A binder for the DUF1254 domain-containing protein from Rhodobacterales faces a mixed chemical problem. The site combines strands bearing aromatic and small nonpolar side chains with loops rich in aspartate and glutamate, so a partner must cover nonpolar surface while accommodating negative charge.

Target sequence: MRLAFVPLLICLTTPALGQTPREALFPSDVACYLRYYNKEHMAKHPNQRVQEIQVGPDYDQWGDDVLALRIRVSLVNNFDNYFAVAYCDPAGAGLACAMEGDAGSFQLTTARDGAIKIDLGPDGMSFEGESGYMTIEGSKGDDRSFVMPPVPADSCP

Starting binder, a 65-residue minibinder: SAREILRSHGIQMRLATFQAFAEWLRRRGLDADSGQLSPEELVAAFREFRPQFYRQEKARRRRAA

Predicted complex (target, then binder):
Amino acid sequence: MRLAFVPLLICLTTPALGQTPREALFPSDVACYLRYYNKEHMAKHPNQRVQEIQVGPDYDQWGDDVLALRIRVSLVNNFDNYFAVAYCDPAGAGLACAMEGDAGSFQLTTARDGAIKIDLGPDGMSFEGESGYMTIEGSKGDDRSFVMPPVPADSCP
Amino acid sequence: SAREILRSHGIQMRLATFQAFAEWLRRRGLDADSGQLSPEELVAAFREFRPQFYRQEKARRRRAA
């Protein structure tokens, strides 16, 4: 059993020691994350459609037993907003998230400087907006991952 | 519409989720868009429905995995 207590010492080498993935990624339940991609970035990534992506708690459902998120995206050359809700569970040091209504999946992990990283699952992520249903693909193209800095909580709807 | 009333009260959902809610109400003898429910009653009903729907979806995903 000596090696059984080594896992506690090995846990000291992880960023999640004493924190759940929820606490690491949403450390006050008011965290909001937003990435806007400027003209220079979009020119370097011609297969990227997402110009802005925003993630924060879905406060109508936020509770101790439910980690629900709202996600908003906008696309290059499009004024419409697209929205989705997702539910997340712990997965290693991060979160595994499923889009409401089987509309795709993604992983959340911590990134540098308080940012988060979203990695799309193979079925991508589907959204609804005023112009209809919209899917960003997880298996190809330049919309497969996003790194999003924290922003003031009132920036999230 | 009932979906728009829910949205105006800060409740975001997909159309398919709203349709499931409307069916859930119908099984209880209620029509989401008839005006039978006040906005407050509609919000309360949706908040009762949504955790059940979430648990069903989560259980289904675990079985498929």

Nothing here has been made or tested; all structures and binding effects are computed. Each round alters the parent, the best design so far.

## Round 1: positions 12 and 14

The binder's loop takes Gln12 to Glu and Arg14 to Asn. Gln12 rests against target Arg70, Phe83 and Val85. Arg14 forms a salt bridge with target Glu128 and hydrogen bonds with Glu100, Ser126 and Tyr133.

The predicted grip is greatly loosened, and no reliable pose emerges. Asparagine may be too short to replace arginine, although the two substitutions cannot be judged separately.

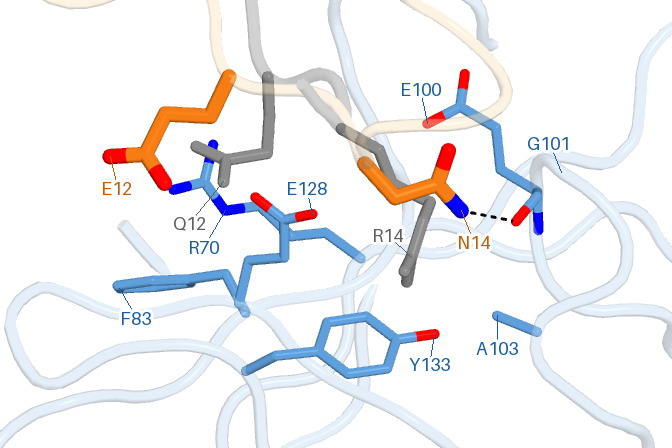
Arg14 to Asn and Gln12 to Glu near target Arg70, Phe83, Glu100 and Glu128, with old side chains gray, new ones orange and target residues blue. Dashes in these pictures mark polar contacts in a single prediction; the text follows the consensus of the predictions, so the two can differ.

## Round 2: positions 15 and 60

The substitutions are Leu15 to Tyr and Arg60 to Tyr. Leu15, in helix 2, hydrogen-bonds through its backbone to target Glu128, while Arg60, in helix 3, pairs with target Asp102.

Applied to the parent, they strongly disfavor predicted binding. Placement becomes uncertain, perhaps because neutral tyrosine cannot keep the salt bridge.

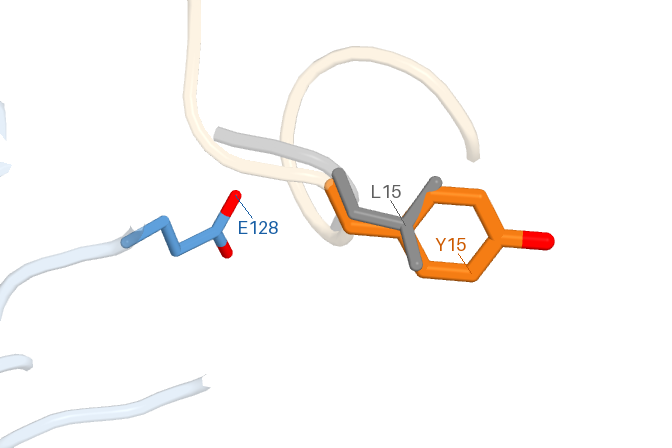
Leu15 to Tyr, overlaid on the parent's pose beside target Glu128.

## Round 3: positions 15 and 50

Next come Leu15 to Arg and Arg50 to Ile. Besides Leu15's backbone bond, these concern Arg50 of helix 3, which lies against target Gln61, hydrogen-bonds to Tyr87 and forms a salt bridge with Glu100.

The complex is expected to form far less readily, and its geometry is unresolved. Isoleucine offers neither charge nor a side-chain hydrogen bond, a plausible cost among polar neighbors.

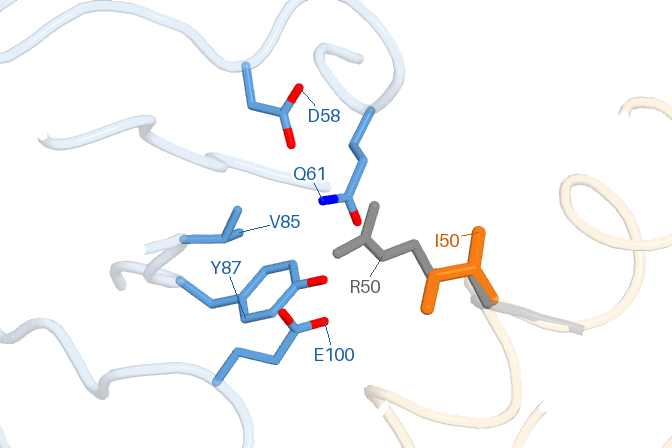
Arg50 to Ile, overlaid on the parent's pose near target Gln61, Tyr87 and Glu100.

## Round 4: positions 47 and 50

Helix 3 receives Arg47 to Lys and Arg50 to Leu. These arginines pair with target Asp60 and Glu100, respectively.

The mutant is classed as strongly affinity-reducing in prediction, with no dependable pose. Lysine preserves the charge at 47, so suspicion falls more on the charge lost at 50.

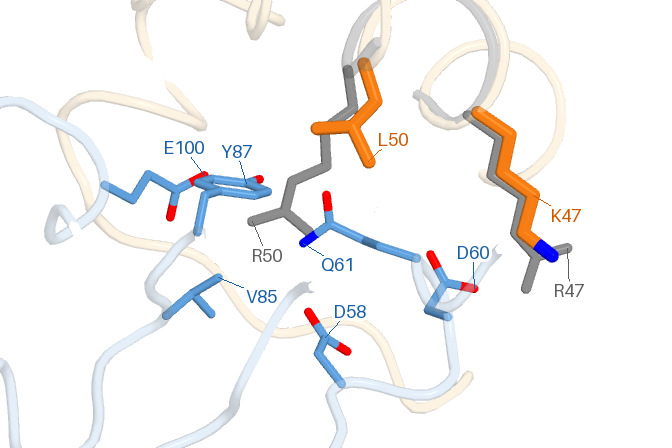
Arg50 to Leu and Arg47 to Lys, overlaid on the parent's pose near target Asp60 and Glu100.

## Round 5: positions 13 and 15

This round combines Met13 to Ile with Leu15 to Ala. Met13 only grazes target Glu100 and Glu128, and Leu15 engages Glu128 through its backbone.

With both present, the modelled hold loosens sharply and no clear pose remains. The contacts do not explain this; the residues may help shape the binder itself.

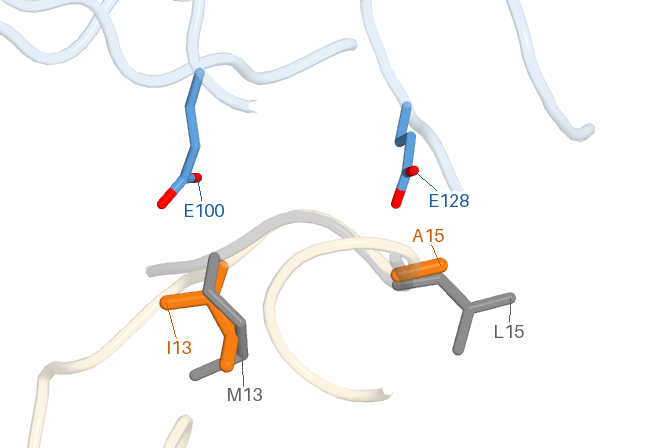
Met13 to Ile and Leu15 to Ala, overlaid on the parent's pose beside target Glu100 and Glu128.

## Round 6: positions 11 and 12

The loop is altered by Ile11 to Gln and Gln12 to His. Ile11 leans on target Asp60, and Gln12 on Arg70, Phe83 and Val85.

The computed grip is much weakened, leaving the orientation in doubt. Losing a branched nonpolar group while adding a ring may disturb the loop's fit.

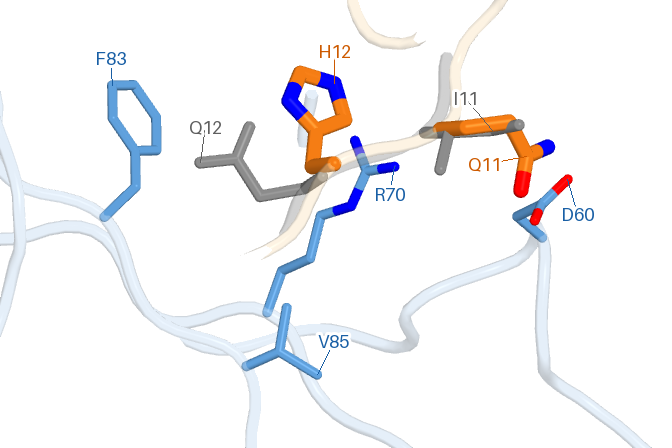
Gln12 to His and Ile11 to Gln, overlaid on the parent's pose near target Asp60, Arg70 and Phe83.

## Round 7: positions 12 and 50

Gln12 to Glu is paired with Arg50 to Glu. The glutamine lies against target Arg70, and the arginine pairs with target Glu100.

The combination heavily disfavors binding in the model, which settles on no pose. Glu50 would face a like charge, so repulsion is a reasonable inference.

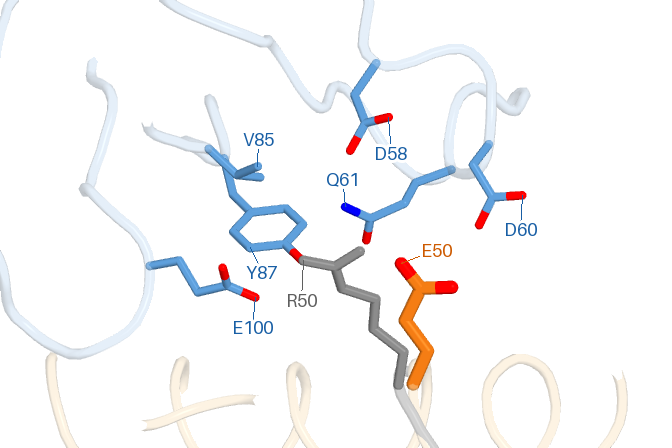
Arg50 to Glu, overlaid on the parent's pose near target Asp58, Asp60 and Glu100.

## Round 8: positions 15 and 54

The substitutions are Leu15 to Met and Tyr54 to Leu. Leu15 makes its backbone bond to target Glu128, while Tyr54, in helix 3, covers target Val66 and Tyr87.

The complex is predicted to form much less readily, with no trustworthy arrangement. Leucine may cover this patch less well than tyrosine, though Met15 could share the blame.

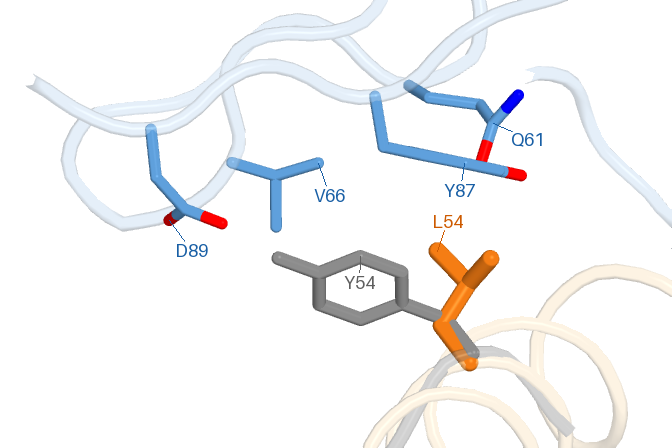
Tyr54 to Leu, overlaid on the parent's pose near target Val66 and Tyr87.

## Round 9: positions 14 and 61

Here the binder takes Arg14 to His and Arg61 to His. Arg14 lies among target Glu100, Glu128 and Tyr133, and Arg61 touches target Ala98.

The predicted classification is strongly affinity-reducing, and placement is unreliable. Histidine, shorter and mostly neutral, may not reach the surfaces that arginine covers.

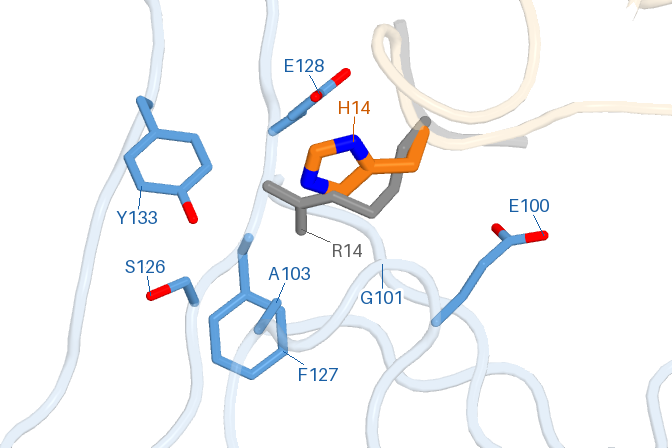
Arg14 to His, overlaid on the parent's pose near target Glu100, Glu128 and Tyr133.

## Round 10: positions 3 and 14

Arg3 to Tyr, in helix 1, accompanies Arg14 to Lys. Both arginines form salt bridges with target Glu128.

Given these substitutions, the expected hold slackens greatly and the pose is undetermined. Tyr3 forfeits a charge, while Lys14 keeps one but lacks arginine's broad, flat end. Either could matter.

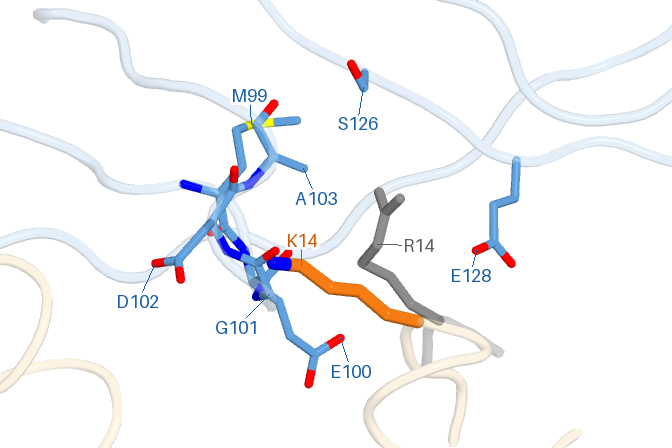
Arg14 to Lys, overlaid on the parent's pose near target Glu100, Ser126 and Glu128.

## Round 11: positions 12 and 50

The binder is altered by Gln12 to Leu and Arg50 to Glu. Gln12 contacts target Arg70, Phe83 and Val85, and Arg50 links target Tyr87 and Glu100.

Its predicted grip is far looser, without a credible pose. Glu50 has now fared poorly with both an acidic and a nonpolar residue at 12, which points toward the charge reversal.

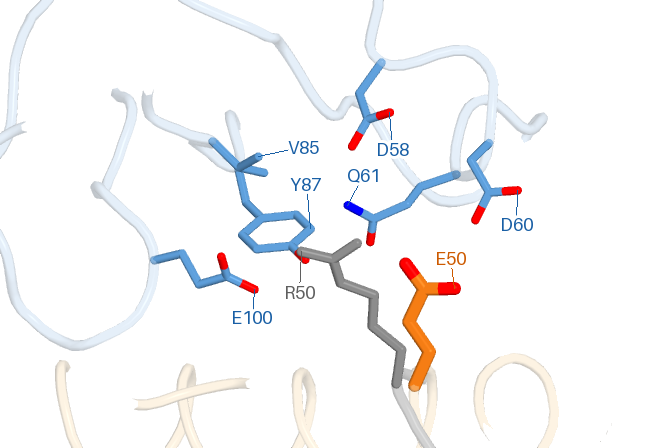
Arg50 to Glu, overlaid on the parent's pose near target Gln61, Tyr87 and Glu100.

## Round 12: positions 57 and 58

Helix 3 takes Glu57 to Arg and Lys58 to Arg. Glu57 hydrogen-bonds to the backbone of target Gly101 but sits near the like-charged Asp102. Lys58 pairs with target Asp89.

The pair strongly disfavors computed binding and yields no firm pose. Charge alone would suggest a gain, so the Gly101 bond or the local fit may count for more.

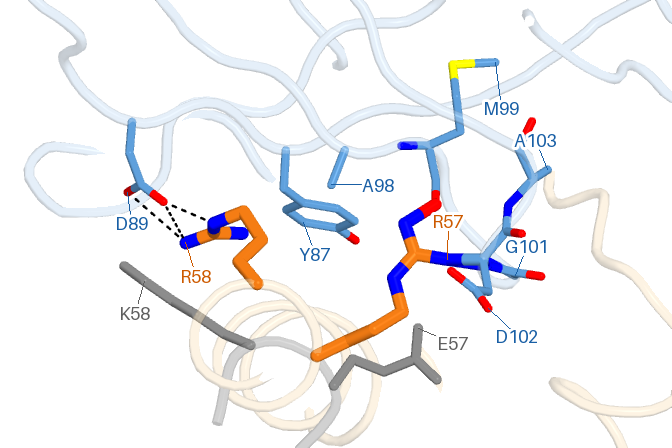
Glu57 to Arg and Lys58 to Arg near target Asp89, Gly101 and Asp102.

## Round 13: positions 12 and 50

Gln12 to Glu now joins Arg50 to Thr. The old side chains meet target Arg70, Phe83 and Val85, and target Gln61, Tyr87 and Glu100, respectively.

The modelled complex forms far less readily, and its structure is uncertain. Threonine is polar but short and uncharged, suggesting that polarity alone is insufficient at 50.

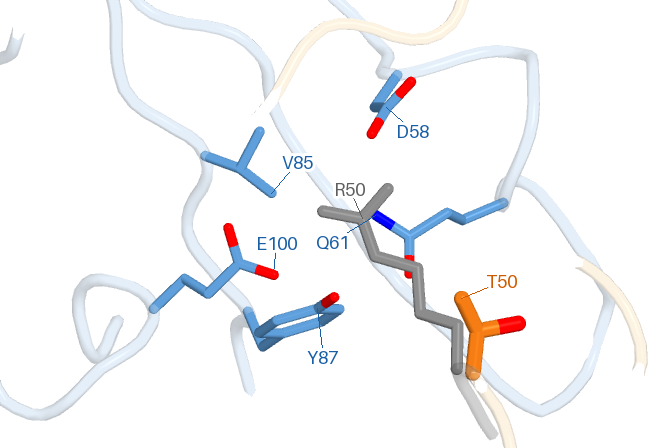
Arg50 to Thr, overlaid on the parent's pose near target Gln61, Tyr87 and Glu100.

## Round 14: positions 14 and 20

The substitutions are Arg14 to Tyr and Ala20 to Gly. Arg14 pairs with target Glu128 and bonds to Glu100, Ser126 and Tyr133. Ala20, in helix 2, has no persistent target contact.

The mutant is predicted to be strongly affinity-enhancing and becomes the parent. Tyr14 gives up the salt bridge and the bonds to Glu100 and Tyr133, but keeps a hydrogen bond to the Ser126 backbone. It packs against target Ala84 and Ala103 as well as Glu100, Glu128 and Tyr133. Binder Phe53 also comes to rest on Glu100.

A large ring with a polar tip probably fills this partly nonpolar recess better than arginine, asparagine, histidine or lysine. Gly20 stays clear of the target, but an indirect contribution cannot be excluded.

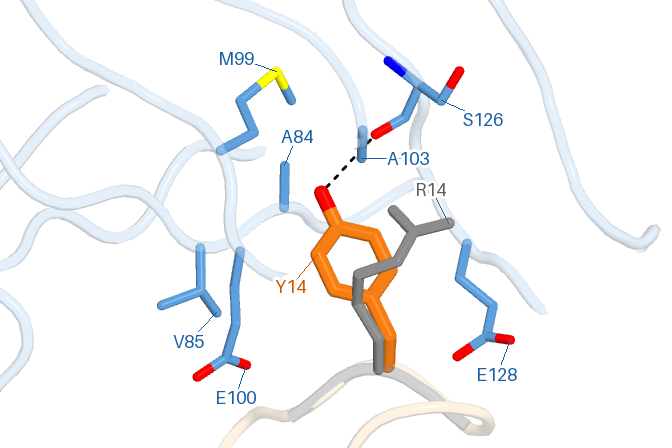
Arg14 to Tyr near target Ala84, Glu100, Ala103, Ser126 and Glu128.

## Round 15: positions 15 and 54

The new parent receives Leu15 to Pro and Tyr54 to Arg. Leu15 supplies the backbone bond to target Glu128, and Tyr54 covers target Val66 and Tyr87.

With these in place, the predicted hold loosens severely and no convincing pose is found. Proline lacks a backbone NH and may cost that bond, while arginine may suit the nonpolar patch poorly.

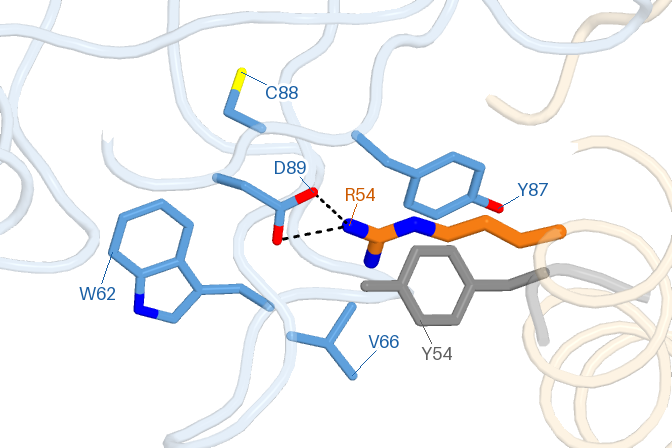
Tyr54 to Arg near target Val66, Tyr87 and Asp89.

## Round 16: positions 12 and 53

The parent is altered by Gln12 to Glu and Phe53 to Leu. Gln12 touches target Arg70, Phe83 and Val85, while Phe53 lies on target Glu100.

The predicted grip is tightened, and both substitutions are carried forward. Glu12 still packs against Arg70 and Phe83 but leaves Val85, and Leu53 keeps the Glu100 contact. Attraction to Arg70 may help, although no salt bridge appears and neither substitution is isolated. The earlier poor results with Glu12 may thus reflect its companions at 14 or 50, or the different parent.

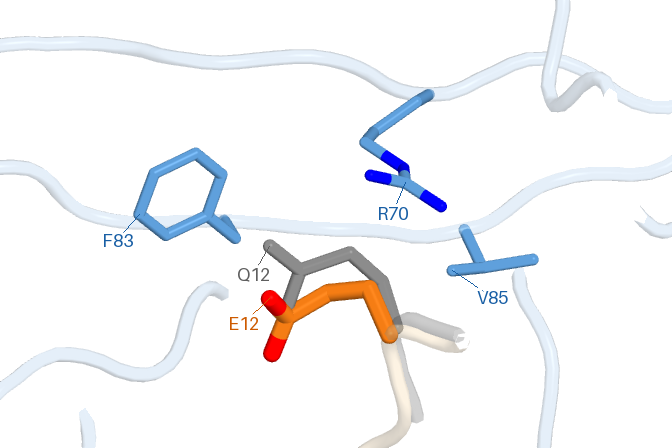
Gln12 to Glu near target Arg70, Phe83 and Val85.

## Round 17: positions 54 and 58

Helix 3 takes Tyr54 to Phe and Lys58 to Gln. Tyr54 lies over target Val66 and Tyr87, and Lys58 pairs with target Asp89.

Applied to the parent, these strongly disfavor predicted binding, and the pose becomes doubtful. Phenylalanine keeps the ring, so the lost salt bridge is a likely cause, though the missing hydroxyl may also matter.

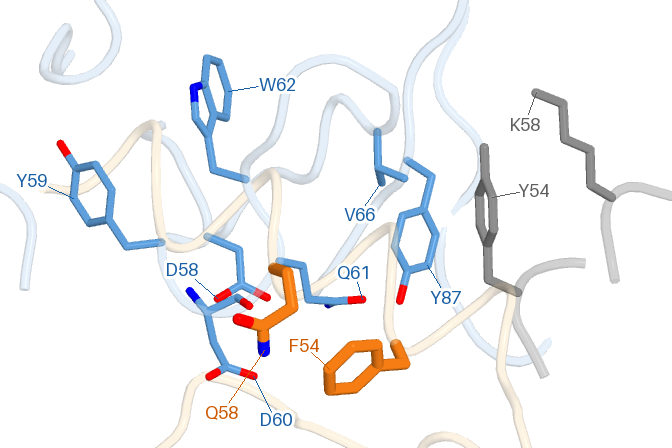
Tyr54 to Phe and Lys58 to Gln, overlaid on the parent's pose near target Gln61, Val66 and Tyr87.

## The resulting design

The best design comes from round 16 and carries Gln12 to Glu, Arg14 to Tyr, Ala20 to Gly and Phe53 to Leu. It is predicted to bind far better than the starting binder, through a confidently modelled interface.

Final sequence: SAREILRSHGIEMYLATFQGFAEWLRRRGLDADSGQLSPEELVAAFREFRPQLYRQEKARRRRAA

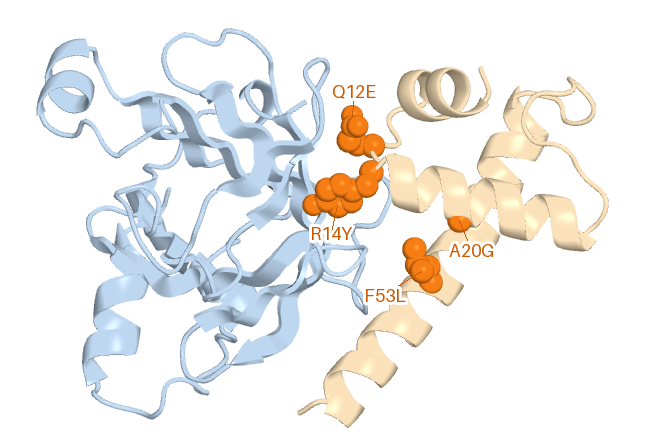
The final complex, with the target pale blue, the binder pale orange and the side chains that differ from the start as orange spheres.

## What the target asks of a binder

The predictions favor a closely fitted loop. Position 14 suits a large aromatic side chain with a polar tip: in the final model, tyrosine packs against target Ala84, Glu100, Ala103, Phe127 and Tyr133 and bonds to the Ser126 backbone. Nearby, binder Glu12 meets target Arg70 and Phe83, Ile11 meets Asp60, and the backbones of Gly10 and Leu15 bond to Arg70 and Glu128.

The models also favor positive charges opposite the target's acids: Arg3 with Glu128, Arg47 with Asp60, Arg50 with Glu100, Lys58 with Asp89 and Arg60 with Asp102. Binder Tyr54 covers target Val66 and Tyr87, Thr17 and Leu53 meet Glu100, and Glu57 bonds to the Gly101 backbone.

The predictions discourage neutral or acidic residues at 50, asparagine, histidine or lysine at 14, replacing Leu15 or Tyr54, and adding arginine merely because the site is acidic. Since every substitution comes paired with another, these preferences remain inferences.